# Designing a minibinder against a DsbD N-terminal domain protein

The target is a Siphonobacter protein containing the N-terminal domain of the thiol:disulfide interchange protein DsbD. Its binding site consists mainly of strands and loops, which a helical, 73-residue minibinder meets chiefly with its third and fourth helices.

Target sequence: MRKIFTRLVVLLASVTSLWAQESVQQLEWDYSLSKTALQPGDEVELIVRAKVEKGWSLYSSDFKADIGPQPTHFEFVSNGTYSVLGPVVPISPQTKQDKTWEMNVSYFTKQAEFRQKVRIDKLDYFFTGYITGQVCHDKKGLCVPFRQAFNFDPRNAQ

Starting binder sequence: SPIEALRRAFERITGRGGKEPSDEEVAELLRLAEKVELTKKEWKMLRKLQRLFEKGEGRKHVIAFVYYILLKN

The two are predicted to dock like this:
Amino acid sequence: MRKIFTRLVVLLASVTSLWAQESVQQLEWDYSLSKTALQPGDEVELIVRAKVEKGWSLYSSDFKADIGPQPTHFEFVSNGTYSVLGPVVPISPQTKQDKTWEMNVSYFTKQAEFRQKVRIDKLDYFFTGYITGQVCHDKKGLCVPFRQAFNFDPRNAQ
Amino acid sequence: SPIEALRRAFERITGRGGKEPSDEEVAELLRLAEKVELTKKEWKMLRKLQRLFEKGEGRKHVIAFVYYILLKN
Repeated sequence: MRKIFTRLVVLLASVTSLWAQESVQQLEWDYSLSKTALQPGDEVELIVRAKVEKGWSLYSSDFKADIGPQPTHFEFVSNGTYSVLGPVVPISPQTKQDKTWEMNVSYFTKQAEFRQKVRIDKLDYFFTGYITGQVCHDKKGLCVPFRQAFNFDPRNAQ
Repeated sequence: SPIEALRRAFERITGRGGKEPSDEEVAELLRLAEKVELTKKEWKMLRKLQRLFEKGEGRKHVIAFVYYILLKN
């Protein structure tokens, strides 16, 4: 005898709607590894890229502000299959002095790349977490905050 | 509460697919930020942003400042 379907309960899980509301059209995210054929104990770089919409800028992760623009932040969710080693490293961000903030800021246009060194702890490893920050328009008076969830399984990525 | 009023306005203004806020909407954010408990350094930045806004400048900096305030609260 077949059990009752629980589709309605899954459709009522509003957490998925919250995820979609925090993503932004100005960024398209992509994930990969620096090498393949990994074993437990191996170290590799998780490569996180974003295509940045024309006319917009994404703050980098390699500056600090007391009062000011918020850098891009990475939260890696532990799941027992990998370990985070050291800080996120942005690749070739641009810099400028912002007169209003009275500081140097680092940012990307067109394409952003971040690398996180990780150790693989299990054969069935996968990466989950969140990326938070904001994108600002180069000419318009607008910044849009974002919280991008990721769930990257490189062994099952079609 | 003052922080929740600010958060509600910020989310409404920034949640429109990249539509640029009007002068009245930016002014609303500045008025609401004045009602939040701010440090002396934060007050100094708010006053700087108000002066820039009166000159037609610093609109994106107002947005980013409010985001900073909301993240710490």

All structures and outcomes here are computed, so they are plausible predictions that no measurement has confirmed. Each mutant is compared with the parent, meaning the best design so far. Residues belong to the binder unless labelled as the target's.

## Glu20→Asp + Tyr67→Thr

Problem: What happens when Glu20→Asp shortens a loop side chain and Tyr67→Thr removes a ring from helix 4?

Solution: The mutant is a far poorer predicted binder. Asp20 preserves the glutamate's contacts, while Thr67 keeps target Pro145 but loses target Gln70, Gly133 and Gln134. This suggests, without proving, that position 67 is responsible.

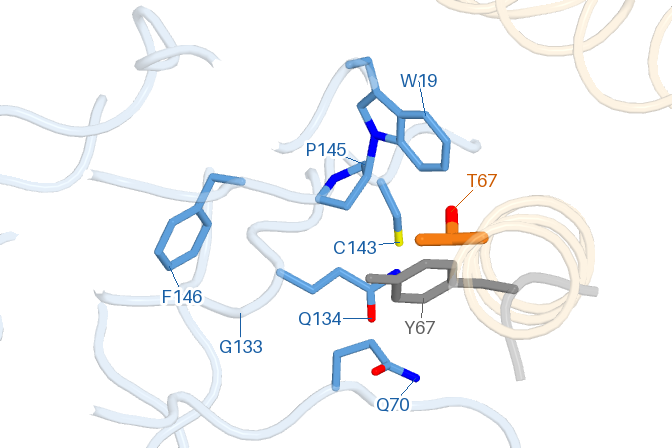
Tyr67→Thr near target Gln70, Gln134 and Pro145, with the old side chain gray, the new one orange and target residues blue. These views use one predicted model apiece and draw its polar contacts as dashes; a bond that most other predictions lack is treated as absent in the text.

## Tyr67→Lys

Problem: Does Tyr67→Lys, bringing a long, positive side chain, suit this position?

Solution: It is predicted to bind much more weakly, and no reliable bound arrangement emerges. A flexible, charged lysine may be a poor replacement for a ring lying against target Gln70, Gln134 and Pro145.

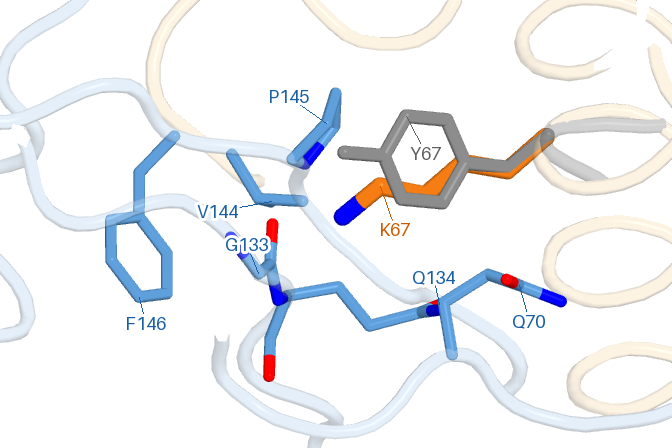
Tyr67→Lys overlaid on the parent's pose, near target Gln70, Gln134 and Pro145.

## Glu42→Tyr + Leu71→Val

Problem: How does Glu42→Tyr in helix 3 fare with Leu71→Val in helix 4?

Solution: The pair is predicted to be harmless but no improvement, so the parent stays. Tyr42 rests against target Ile67 as glutamate does. Val71 loses target Gln70, perhaps offset by new backbone hydrogen bonds from Gly17 and Gly18.

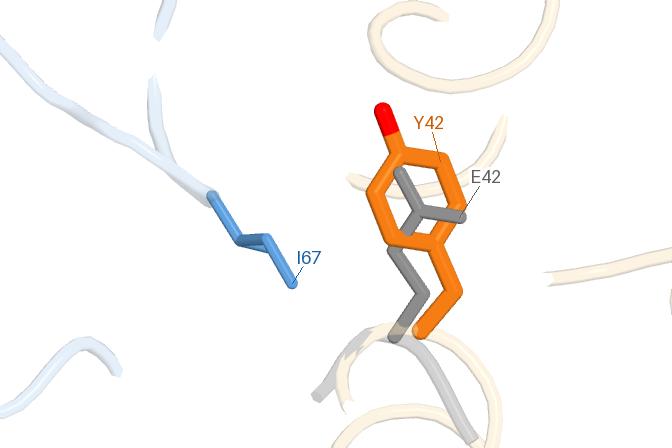
Glu42→Tyr beside target Ile67.

## Lys60→Trp + Tyr67→Arg

Problem: What if Lys60→Trp + Tyr67→Arg switches the aromatic and positive positions on helix 4?

Solution: This is predicted to destabilize the complex severely, leaving the binder's placement uncertain. The parent's Lys60 hydrogen-bonds to the backbone of target His137 and Asp138. Losing it may matter, as may again putting a positive charge at position 67.

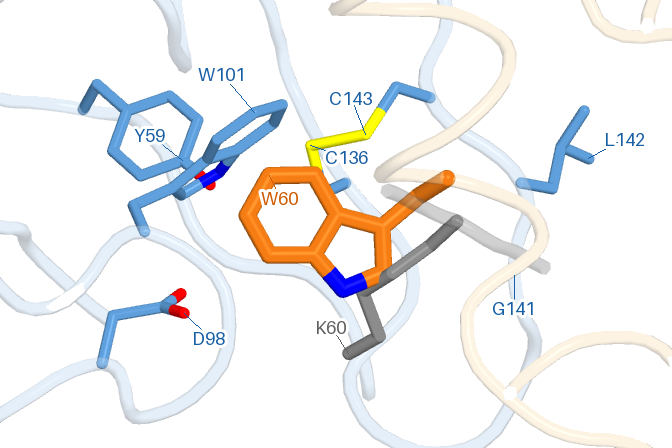
Lys60→Trp near target Asp98, Gly141 and Leu142.

## Glu20→Leu + Ala64→Gly

Problem: Glu20→Leu removes a loop charge, and Ala64→Gly removes a methyl from helix 4. What follows?

Solution: The mutant is predicted to bind more tightly and becomes the parent. Leu20 still touches target Lys140 but loses the hydrogen bond to target Gly141, and Gly64 only grazes target Trp101. The gain may come from Lys60, which forms new salt bridges with target Asp98 and Asp138, despite approaching target Lys96.

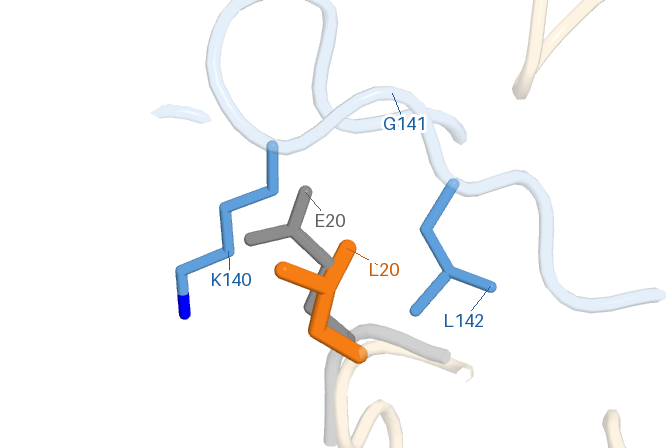
Glu20→Leu beside target Lys140, Gly141 and Leu142.

## Lys60→Glu + His61→Tyr

Problem: What comes of changing two helix 4 neighbours with Lys60→Glu + His61→Tyr?

Solution: The pair is predicted to diminish binding. Tyr61 retains the histidine's partners, including its hydrogen bond to target Asp98. Glu60 forfeits the salt bridges to target Asp98 and Asp138, making charge reversal the likelier cause.

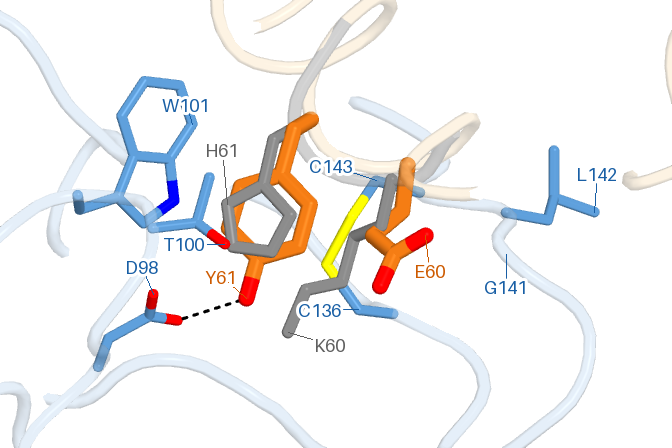
Lys60→Glu + His61→Tyr near target Asp98, Trp101 and Gly141.

## Gly64→Ala + Tyr67→Asn

Problem: On helix 4, Gly64→Ala restores the methyl and Tyr67→Asn introduces a small amide. How does the design respond?

Solution: It is a better predicted binder, and both substitutions carry forward. Ala64 again nestles against target Trp101, while Asn67 hydrogen-bonds to target Gln70 and still touches target Pro145. The new bond, the restored packing or alanine's preference for helices could each contribute.

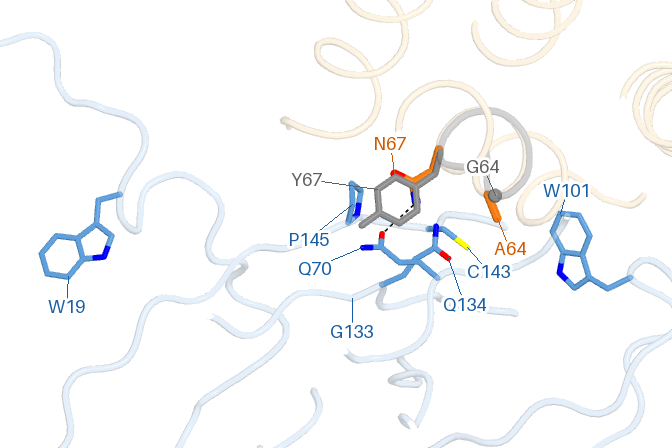
Gly64→Ala + Tyr67→Asn near target Gln70, Trp101 and Pro145.

## Met45→Asp + His61→Val

Problem: What is the effect of Met45→Asp in helix 3 with His61→Val in helix 4?

Solution: They are predicted to be very harmful, and the binder cannot be placed with confidence. In the parent, both residues touch target Trp101, and Met45 also covers target Ile67. Aspartate probably suits this nonpolar patch badly, and valine cannot hydrogen-bond to target Asp98.

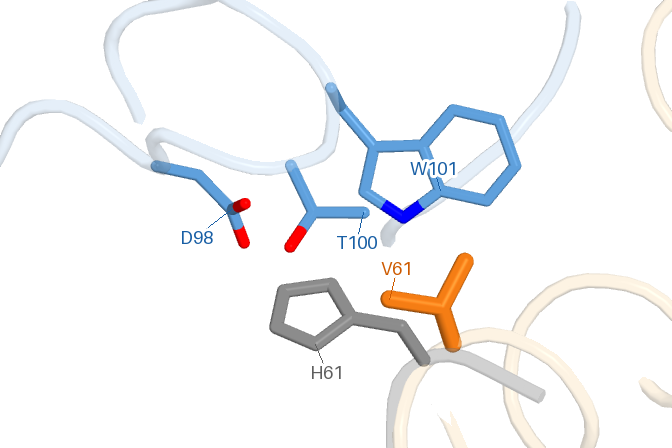
His61→Val near target Asp98, Thr100 and Trp101.

## His61→Glu

Problem: Can an acid stand in for histidine in His61→Glu?

Solution: The mutant is predicted to bind more weakly. Glu61 keeps target Thr100 and Trp101 but loses the hydrogen bond to target Asp98, which a second carboxylate probably repels.

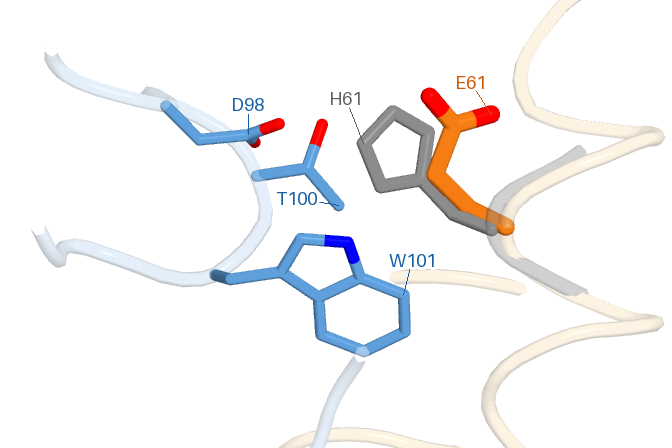
His61→Glu beside target Asp98, Thr100 and Trp101.

## Lys48→Asn + Ala64→Met

Problem: Lys48→Asn shortens a helix 3 side chain while Ala64→Met lengthens one on helix 4. How does that balance out?

Solution: The combination is predicted to destabilize the complex. Met64 reaches further, to target Tyr59, Pro69, Cys136 and Cys143. However, Asn48 loses the salt bridge to target Glu102 and the hydrogen bonds to the backbone of target Lys99 and Thr100. Those losses, or crowding by methionine, may be responsible.

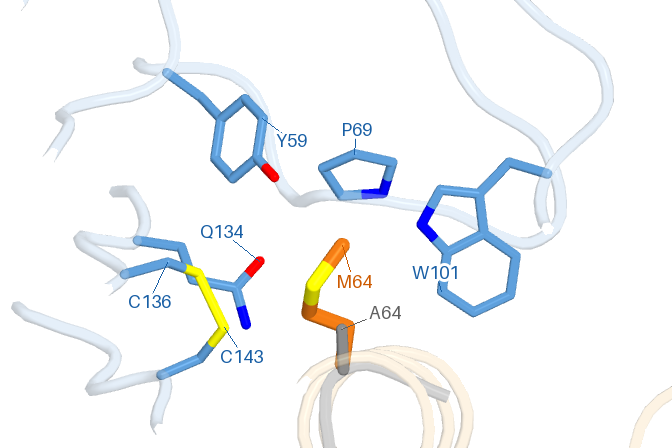
Ala64→Met among target Tyr59, Pro69, Trp101, Cys136 and Cys143.

## Leu20→Tyr + His61→Ile

Problem: How does Leu20→Tyr in the loop combine with His61→Ile?

Solution: The result is a much poorer predicted binder. Tyr20 adds contact with target Leu142, but Ile61 loses target Asp98, and Lys60 loses its salt bridge to target Asp138. These polar losses seem to outweigh the extra packing.

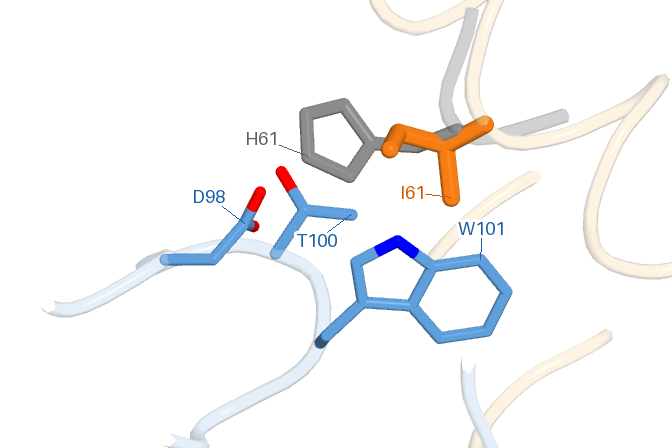
His61→Ile near target Asp98, Thr100 and Trp101.

## Gly17→Thr

Problem: What does Gly17→Thr do by adding a branched side chain to the loop?

Solution: It is predicted to be harmful. The backbone hydrogen bond to target Gln25 fades to a glancing contact, possibly because it needs a loop shape that glycine adopts more easily.

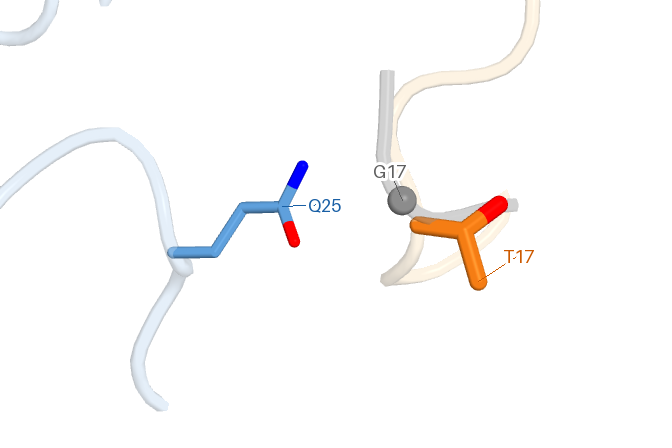
Gly17→Thr beside target Gln25.

## Arg59→Tyr + Tyr68→Leu

Problem: What if helix 4 gains one ring and loses another through Arg59→Tyr + Tyr68→Leu?

Solution: This is predicted to diminish binding sharply, with no dependable bound structure. The parent's Arg59 lies against target Gly141, and Tyr68 against target Asp66 and Ile67. Either contact could be the important one.

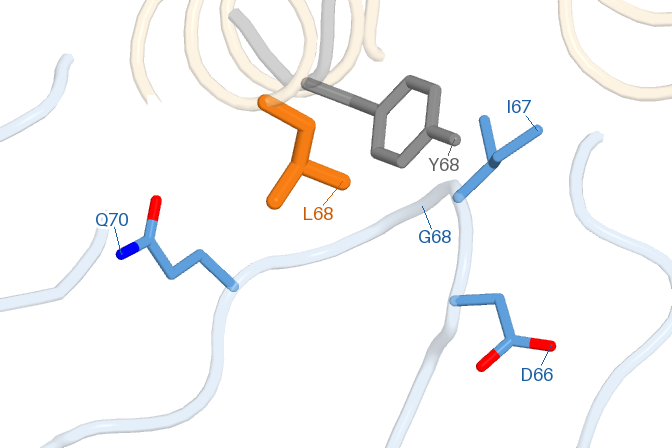
Tyr68→Leu near target Asp66, Ile67 and Gln70.

## Gly18→Val + Pro21→Met

Problem: Does the loop accept the larger nonpolar residues of Gly18→Val + Pro21→Met?

Solution: The mutant is a poorer predicted binder. Val18 settles against target Trp56, but Met21 loses the proline's contact with target Leu142, and Gly17 loses its bond to target Gln25. Replacing glycine and proline may reshape the loop.

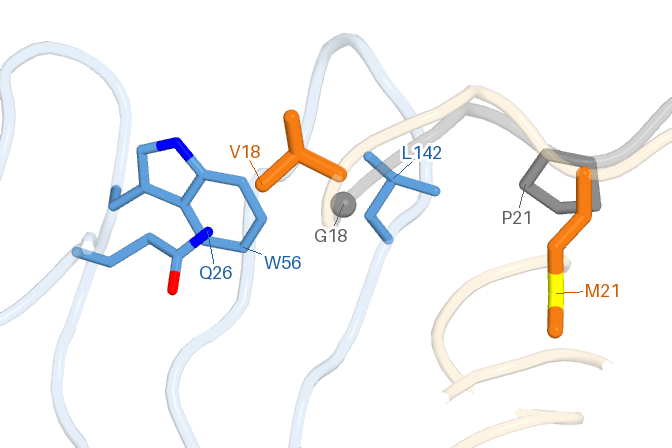
Gly18→Val + Pro21→Met near target Gln26, Trp56 and Leu142.

## Arg51→Lys + His61→Ser

Problem: What results from the conservative Arg51→Lys in helix 3 together with His61→Ser?

Solution: The mutant is predicted to bind far more weakly. Position 51 makes no lasting target contact in either form, so suspicion falls on Ser61. It keeps target Trp101 but appears too short for target Asp98 and Thr100.

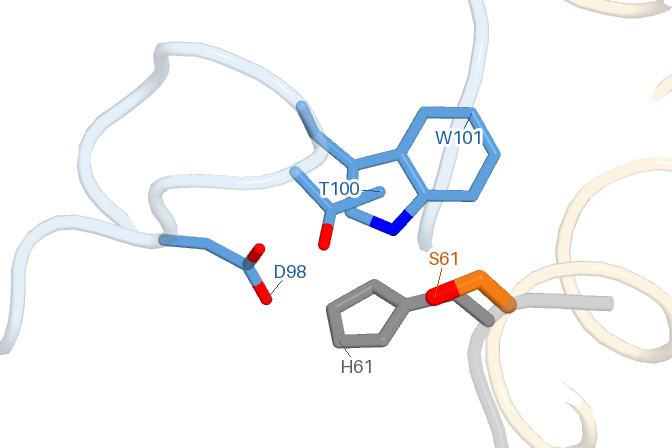
His61→Ser near target Asp98, Thr100 and Trp101.

## Ile63→Phe

Problem: Is there room on helix 4 for the ring of Ile63→Phe?

Solution: The substitution is predicted to boost binding, and this mutant becomes the parent. Phe63 meets target Leu142 and Cys143, as isoleucine does, but its broad ring may cover this nonpolar strand surface better. Nearby, Lys60 gains contact with target Leu142, and Asn67 with target Gln134.

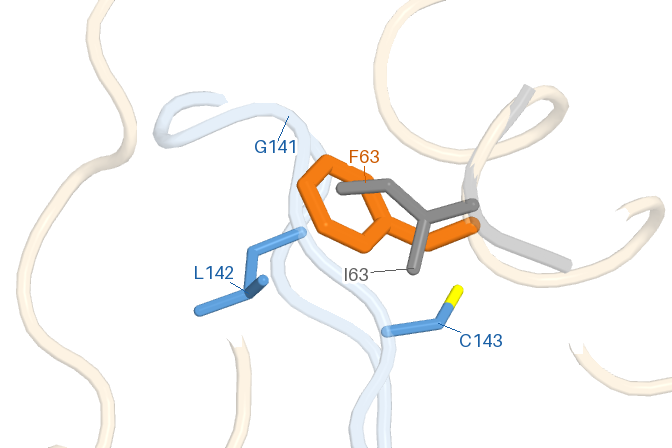
Ile63→Phe beside target Gly141, Leu142 and Cys143.

## His61→Met

Problem: How does the flexible, uncharged side chain of His61→Met perform?

Solution: It is predicted to destabilize the complex, so the parent stays. Met61 touches target Thr100 and Trp101 but cannot hydrogen-bond to target Asp98, suggesting that packing alone falls short. Asn67 also loses its bond to target Gln70.

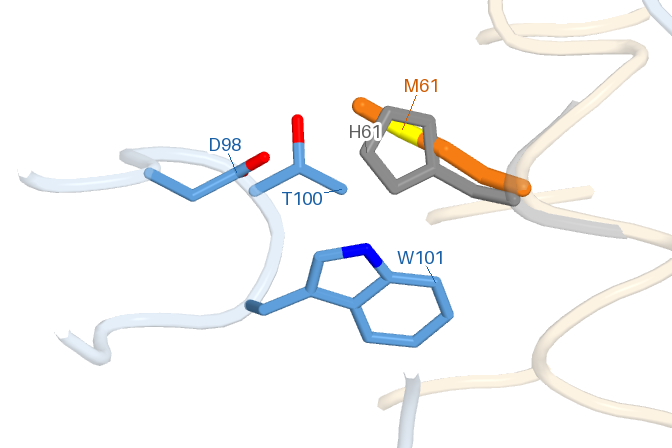
His61→Met beside target Asp98, Thr100 and Trp101.

## What this target wants

The best design carries Glu20→Leu + Ile63→Phe + Tyr67→Asn. It is a far better predicted binder than the start, with a confidently modelled interface.

Final sequence: SPIEALRRAFERITGRGGKLPSDEEVAELLRLAEKVELTKKEWKMLRKLQRLFEKGEGRKHVFAFVNYILLKN

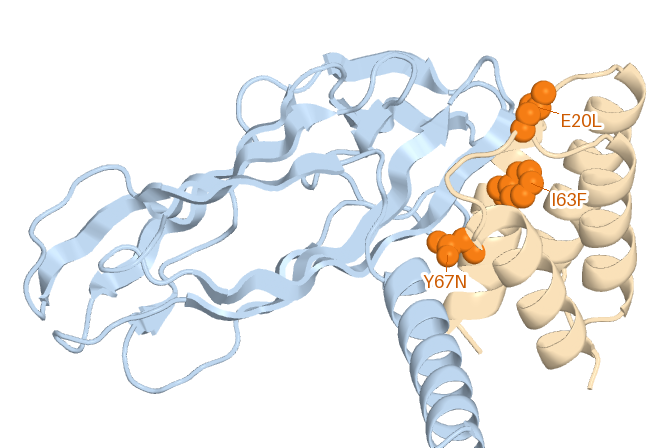
The final complex, with the target pale blue, the binder pale orange and side chains that differ from the start as orange spheres.

The predictions favor an interface centred on helix 4. Histidine at 61 combines a hydrogen bond to target Asp98 with packing against target Thr100 and Trp101. Every mutant replacing it fares worse, although only glutamate and methionine are tested alone. Around it, the preferred residues are lysine at 60 for target Asp138, phenylalanine at 63 over target Leu142 and Cys143, and a small residue at 64. Asparagine at 67, introduced together with Ala64, supplies a hydrogen bond to target Gln70.

Paired substitutions give less direct support for nonpolar Met45 and aromatic Tyr68 against target Ile67, positive Lys48 near target Glu102, and a loop containing Gly18, Leu20 and Pro21.

The predictions argue against a positive charge at 67 and threonine in place of Gly17, and more tentatively against acids at 45 or 60. Above all, they disfavor gaining extra packing at the cost of the polar contacts made by Lys48, Lys60 and His61.